The starting design was a 63-residue minibinder that laid two helices across the strands and neighbouring loops of its target, a germin-like protein from a flowering plant.

Target sequence: MSSRMSAWFVVNVVLLSMHLVSASDSDPLQDYCIPNPELSSLFPSSCKNSSLVTVDDFVFSGIKSPGDSMKTGFSSIPVGSSAFPGLNTLGMSFVRADFEPGGINVPHYHPRATEVAFVLEGTIYSGFVDSRNRVFAKVLEKGEVMVFPRGLLHFQMNVGDTTATILGSFNSQNPG

Starting binder sequence: DDDDDEISVEKLEAILAEMDEFFDKYKGKSKRAKRNKERFDKQIEKLIPDVEKEERRRRRRRR

Here is the predicted structure of the unmutated complex.
Amino acid sequence: MSSRMSAWFVVNVVLLSMHLVSASDSDPLQDYCIPNPELSSLFPSSCKNSSLVTVDDFVFSGIKSPGDSMKTGFSSIPVGSSAFPGLNTLGMSFVRADFEPGGINVPHYHPRATEVAFVLEGTIYSGFVDSRNRVFAKVLEKGEVMVFPRGLLHFQMNVGDTTATILGSFNSQNPG
Amino acid sequence: DDDDDEISVEKLEAILAEMDEFFDKYKGKSKRAKRNKERFDKQIEKLIPDVEKEERRRRRRRR
């Protein structure tokens, strides 16, 4: 744009660019695609007929309670598109994690997703390590949120006296 | 090239150092805080030998 293009052309290019940025975030060709349960093993890309889709396809009830592996002091219930078919093609998933006092989610990472972790109950020491080996860590309380950038090693520990709960959200239906 | 991997001995040691500093400042004197620190350190230290071996394998394959 070294030329003195009319303001009309420049404004329209900027507006189109702003629209394309807003619309470019992995929008599906359809509103949704619920995998067809009868055909999914043979035709994994098939969608349920829309006339058969109901509200229950978009509701997941499997994290109303914590996981049952409290023997180690930590449990997690990942909810990706395989467990929650309503997420298919929508670019999101989540996890419920529960920690007994002193429970630890050991260092781990998600290759394909950023995670946003919301402390629902308790007190969590939470951190991540960047690619330059700098650690960012803080004690989080109920209602606080921490972001773990895509692919970075992160960890969590319940440093309180009661059970803690985290809801993690991912910008991928299969974060890894 | 070593920074391509998301887990490394250097990163685990950085976490151990951060945890040492955290517990010295906040809860380092109580029995509960000491127990929690020991538990955390053991979990991280269990990973180090396997991560170190994998780092050596990656270096040899690159050569």

On the binder's first helix, Ile15 rested against the target's Pro107, Val129 and Phe155, and Phe22 against Tyr125, Val139 and Val159. On its second, Phe40 covered the target's Ile104, Phe155 and Met157. All structures and effects described here were predicted by a model, not measured, and real binding may differ. Each round made replacements in the best design so far, called the parent.

Round 1 made I7R in the binder's opening loop, where isoleucine touched the target's Leu153. The predicted hold on the target was neither tighter nor looser, and the parent stayed. Arginine kept that contact and reached the target's Tyr109, but binder Glu18 and Phe22 lost touch with target Ala137 and Val159 respectively, perhaps offsetting any gain.

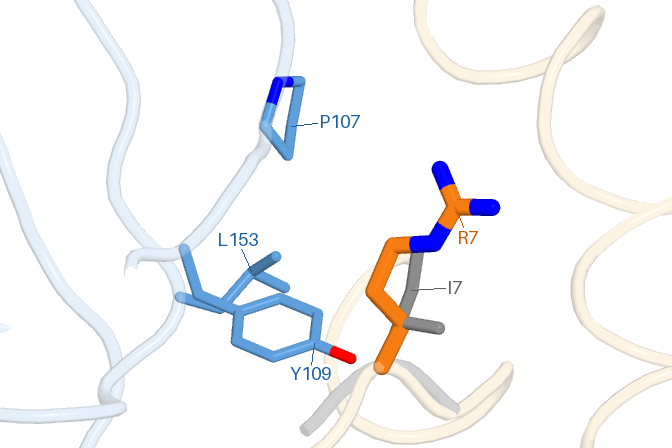
I7R, with the old side chain in gray, the new one in orange and target Pro107, Tyr109 and Leu153 in blue. In every panel, a dashed line is a polar contact in that particular model; a bond that most other predictions lack is treated as absent in the text.

Round 2 tried R32N, replacing a second-helix arginine that formed a salt bridge with the target's Asp161. Given this replacement, the binder was predicted to bind no differently, and it was not kept. Asparagine found no lasting contact, which suggested that the bridge contributed little.

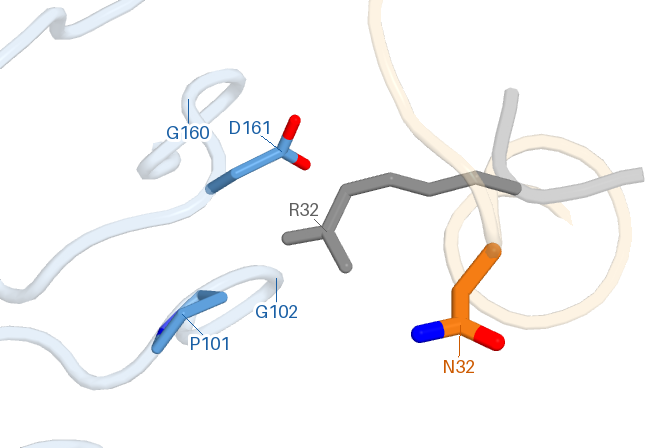
R32N near target Gly160 and Asp161.

Round 3 made N36Y on the second helix, where asparagine lay against the target's Met157. The variant was expected to bind more tightly than the parent, and took its place. Tyrosine spanned the target's Pro101, Gly102, Met157 and Val159 and hydrogen-bonded to the backbone of Gly102 and Gly160. Binder Arg39 also gained a bond to the target backbone at Pro101. Tyrosine probably suited this spot because its ring covered nonpolar surface while its hydroxyl could reach backbone left accessible by glycines.

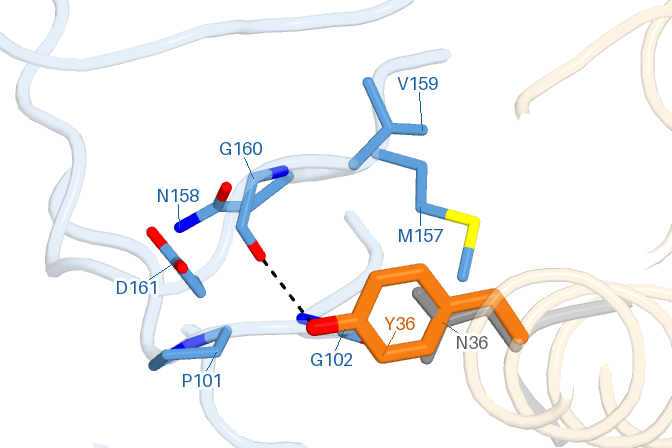
N36Y among target Pro101, Gly102, Met157, Val159 and Gly160.

Round 4 paired Y26A with F40Y. Binder Tyr26 had hydrogen-bonded to the target backbone at Val159, while Phe40 sat on target Ile104, Phe155 and Met157. In silico, the pair lowered affinity sharply and was discarded. Ala26 made no stable contact, whereas Tyr40 kept the same neighbours. Losing the tyrosine at 26, burying a hydroxyl in a nonpolar patch, or both could have been responsible.

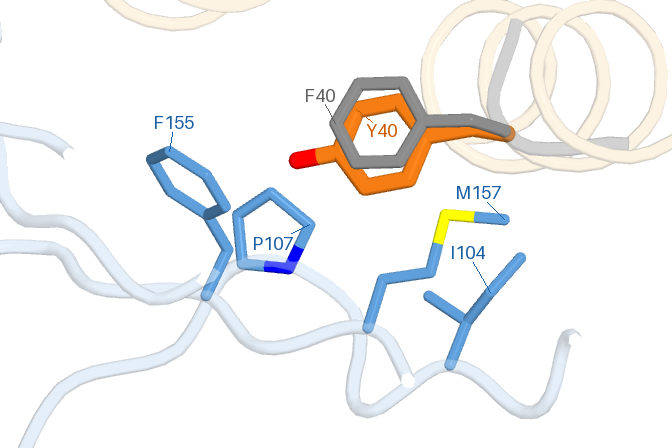
F40Y beside target Ile104, Phe155 and Met157.

Round 5 combined K11D, L12R, R39Q and F40M. Binder Lys11 had touched target Val129, Leu153 and Asn133, and Leu12 target Pro107. Arg39 had bonded to the target backbone at Pro101 and Gly102, and Phe40 occupied its nonpolar patch. The modelled hold was far looser, so the parent stayed. Asp11 lost Val129, Arg12 left Pro107, Gln39 only grazed Gly102, and Met40 lost Phe155. Thinner hydrophobic packing and missing backbone bonds were likely causes, though no one replacement could be blamed.

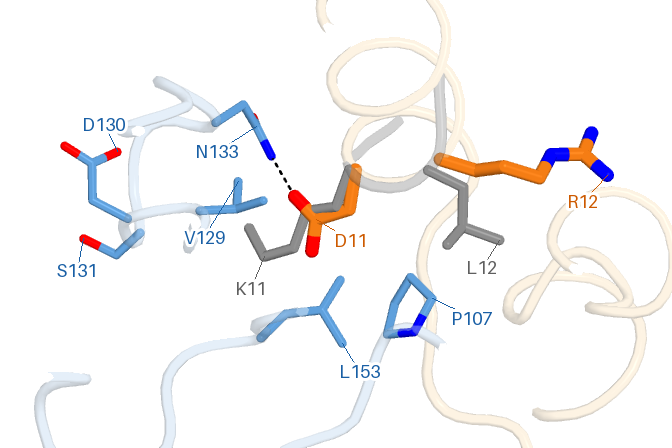
K11D and L12R near target Pro107, Val129, Asn133 and Leu153.

Round 6 tried E6A and Q43E. Binder Glu6 had only brushed the target's Tyr109, and Gln43 lay on the target's Ile104. With both replacements, the binder was predicted to bind better, and it became the parent. Ala6 settled against Tyr109, Glu43 stayed on Ile104, and binder Arg39 moved a bond from the target backbone at Pro101 to Thr72. A small nonpolar residue may have suited the tyrosine ring better than glutamate, but neither replacement was tested alone.

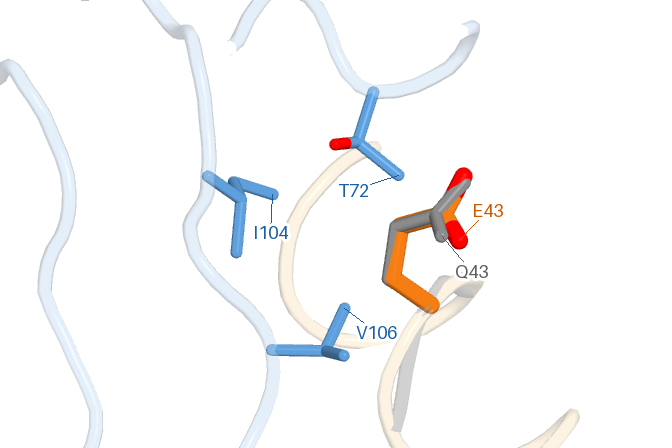
Q43E beside target Thr72, Ile104 and Val106.

Round 7 brought together D3E, I7M, M19G and K27M. Binder Ile7 had touched target Tyr109 and Leu153, and Met19 target Tyr125, while Asp3 and Lys27 had no regular partner. This variant was expected to bind more tightly, and all four replacements were carried forward. Met27 reached the target's Val159 from the loop between the helices, Met7 kept isoleucine's partners, Gly19 scarcely met Tyr125, and Glu3 remained free.

Elsewhere, binder Ile15 gained target Leu153, and Arg39 leaned on target Thr72 and bonded to the backbone of Lys71. Binder Glu18 lost its bond to Tyr125, and Tyr26 let go of Val159. New nonpolar packing may have outweighed these losses, although the credit could not be divided.

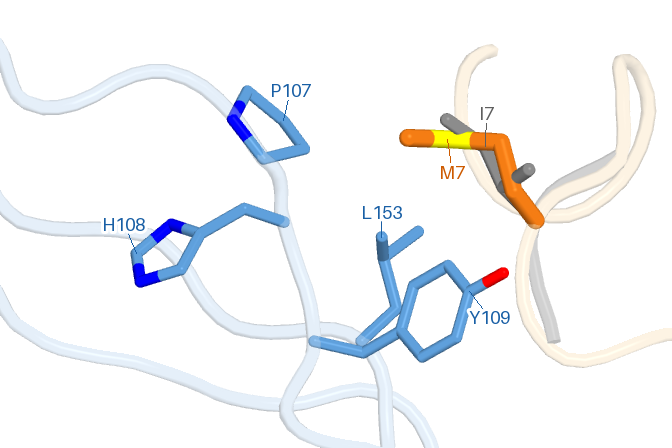
I7M beside target Pro107, His108, Tyr109 and Leu153.

Round 8 made K25E at a first-helix lysine with no persistent target contact. Computed affinity was essentially unaltered, and the parent stayed. Glutamate found no partner either, probably explaining why reversing the charge mattered little.

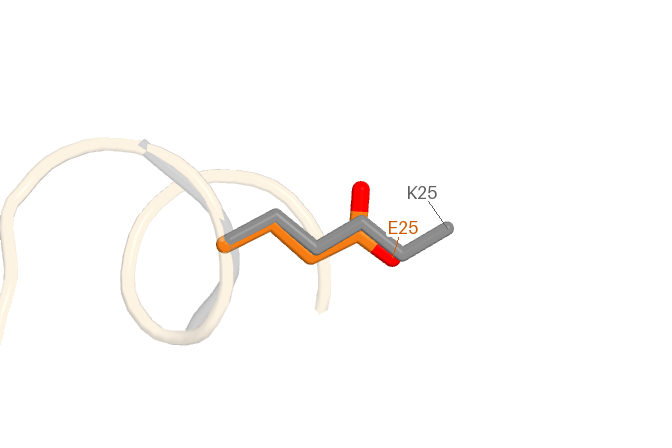
K25E, with no target residue close enough to draw.

Round 9 tried D5E at an opening-loop aspartate that lay off the interface. The predicted hold neither tightened nor loosened, and the replacement was dropped. The longer acid still did not engage the target.

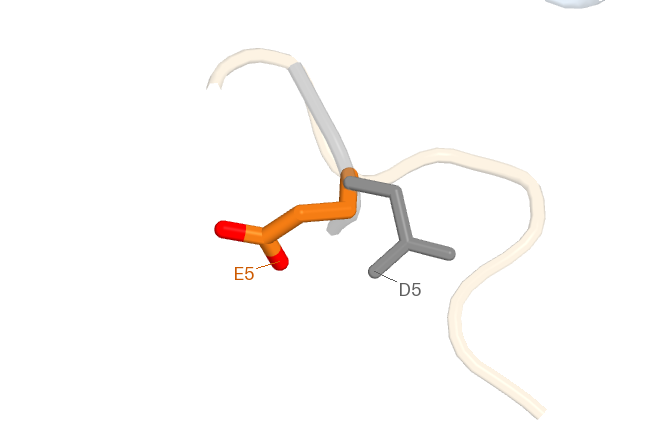
D5E, with no target residue nearby.

Round 10 combined D5E with E13K on the first helix, where glutamate was also clear of the target. Given the pair, the binder was predicted to bind much as before, so neither was kept. Both new side chains stayed out of contact.

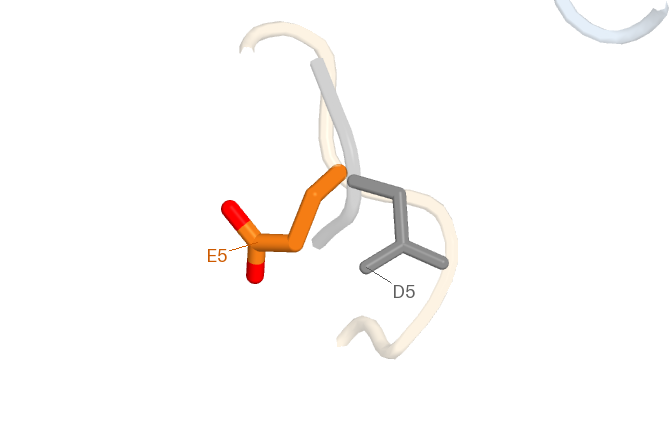
D5E, with the target too distant to appear.

Round 11 made E13K, E38K, E43A and E54R. Of these binder glutamates, only Glu43 had touched the target, at Thr72 and Ile104. The variant was expected to bind about as tightly as the parent, which stayed. Ala43 retained Ile104, while binder Arg39 lost its bond to target Lys71 and its packing against Thr72. Apparently neither the acid at 43 nor the binder's net charge was decisive.

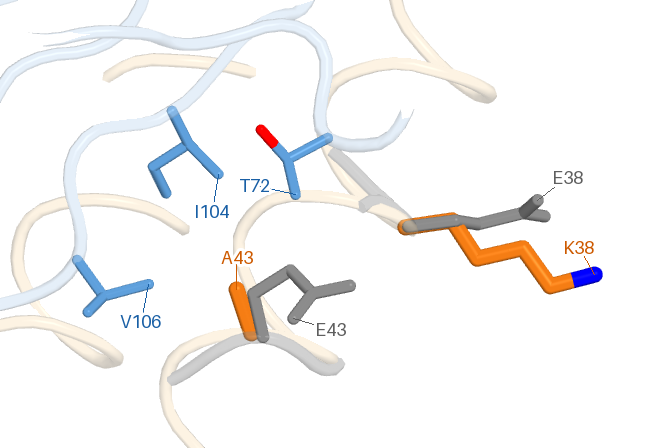
E43A and E38K with target Thr72, Ile104 and Val106.

Round 12 tried K53A at a second-helix lysine outside the interface. In silico, affinity held roughly level, and the parent was retained. Alanine made no contact either, so there was probably little to gain or lose.

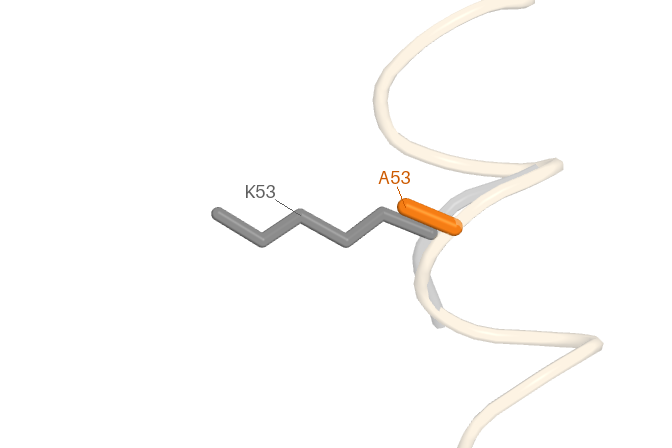
K53A, with no target residue in range.

Round 13 made E10A, replacing a first-helix glutamate that lay against the target's Asn133 and hydrogen-bonded to it. The modelled hold was neither tighter nor looser, and Glu10 stayed. Alanine only skimmed Asn133, suggesting that the bond was dispensable, as polar contacts competing with water often are.

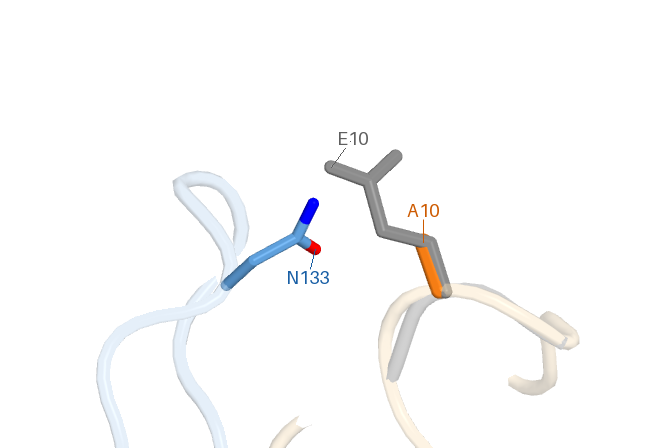
E10A beside target Asn133.

Round 14 combined A6Y, E10Q, E18M and F40W. Binder Ala6, Glu10 and Glu18 had touched target Tyr109, Asn133 and Val135 respectively, and Phe40 by now lay on target Tyr125, Phe155 and Met157. With these replacements, the binder was predicted to bind no differently, and none was adopted. All four kept their partners, and Tyr6 added the target's Pro111 and Gly151. Positions 6 and 40 seemed to have room for larger side chains, without net benefit in this combination.

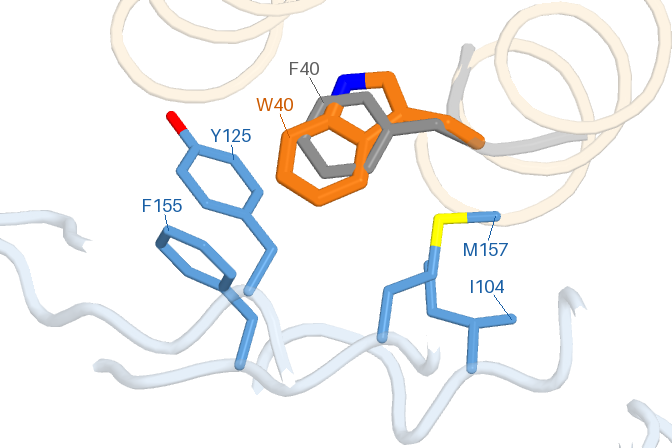
F40W among target Ile104, Tyr125, Phe155 and Met157.

Round 15 paired E10A with E38K, replacing the glutamate bonded to target Asn133 and another with no partner. The variant was expected to bind about as tightly as the parent and was set aside. Ala10 hardly reached Asn133, and Lys38 remained free. Binder Met7 and Arg32 lost packing against target Tyr109 and Asp161 respectively, at no evident cost.

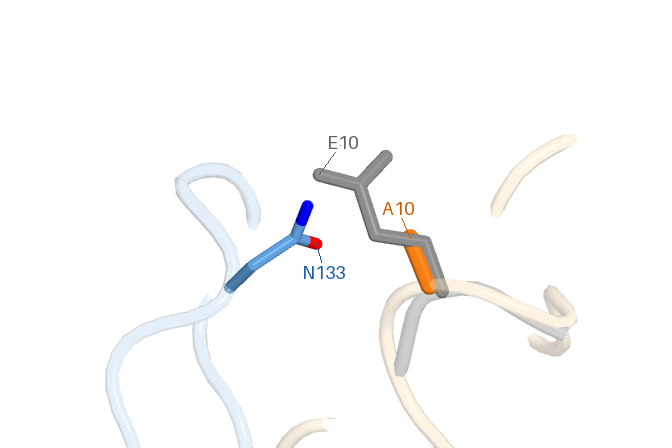
E10A and the target's Asn133.

Round 16 made F23I, Y36F, I44F and L47F. Binder Phe23 had grazed target Met157, and Tyr36 bonded to the target backbone at Gly160. Ile44 and Leu47 lay on target Pro107, with Leu47 also meeting Val106. Computed affinity fell steeply, and the parent stayed.

Phe36 kept the ring's packing but had no hydroxyl for the backbone bond, and Ile23 made no lasting contact. Phe44 and Phe47 retained their partners, with Phe44 adding target Phe155, but binder Ile15 lost Pro107. New bonds from binder Arg32 to the target backbone at Val159 and Gly160 did not compensate. The missing hydroxyl and crowding around Pro107 were both plausible causes, but neither was isolated.

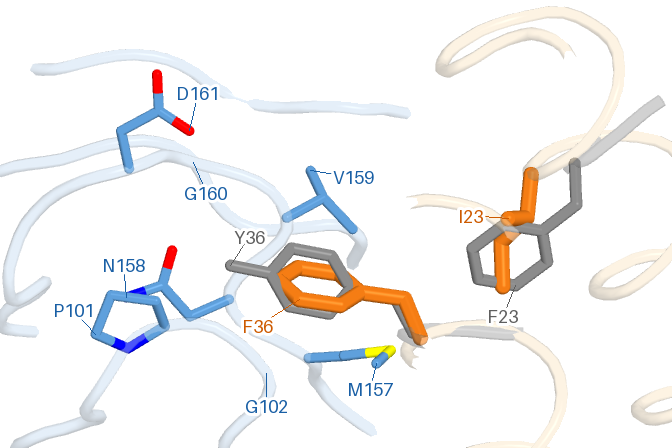
Y36F and F23I near target Pro101, Gly102, Met157, Val159 and Gly160.

Round 17 joined E10A, at the glutamate bonded to target Asn133, with D20T, at a first-helix aspartate clear of the target. The predicted hold was about the same, and the pair was not kept. Ala10 brushed Asn133 and Thr20 stayed free. Binder Met7 lost target Tyr109 and Arg39 its bond to target Lys71, again suggesting that these contacts were secondary.

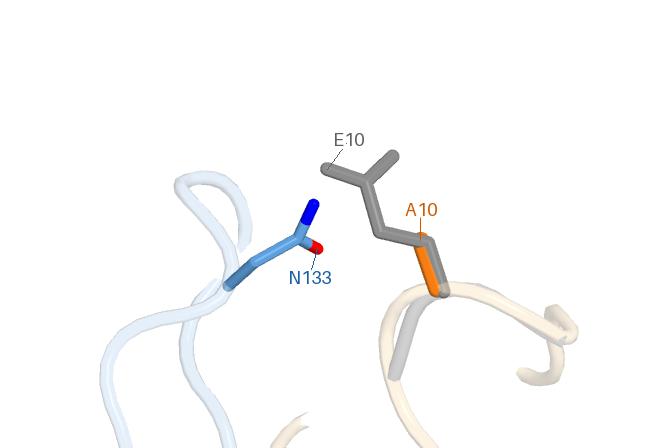
E10A next to target Asn133.

The best design was the one from round 7, carrying D3E, E6A, I7M, M19G, K27M, N36Y and Q43E. It was predicted to bind far better than the starting design, with a confidently modelled interface.

Final binder sequence: DDEDDAMSVEKLEAILAEGDEFFDKYMGKSKRAKRYKERFDKEIEKLIPDVEKEERRRRRRRR

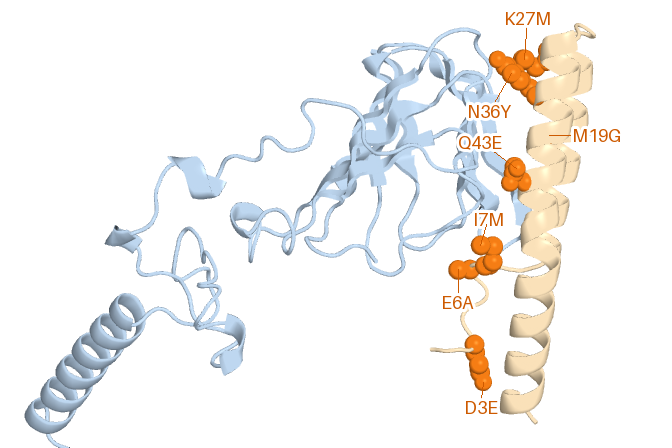
The final complex, with the target in pale blue, the binder in pale orange and side chains that differ from the start as orange spheres.

The predictions favored a binder that covered the target's nonpolar strands and hydrogen-bonded to backbone at their edge. Tyrosine at binder position 36, lying over target Met157 and Val159 and bonding to Gly160, was the only gain traced to a single replacement. The central packing came from hydrophobic binder residues at 12, 15, 22, 40, 44 and 47, around target Pro107, Tyr125, Val129 and Phe155. Binder Lys11 and Arg39 offered long side chains that both packed and hydrogen-bonded, and nonpolar residues at 6, 7 and 27 extended the coverage.

Charge changes away from the interface made little predicted difference, as did removing the polar contacts of binder Glu10 or Arg32. The changes to avoid, each seen only in combination, were alanine at 26 with tyrosine at 40; aspartate at 11 and arginine at 12 with loss of Arg39 and the ring at 40; and removal of the Tyr36 hydroxyl alongside isoleucine at 23 and bulky rings at 44 and 47.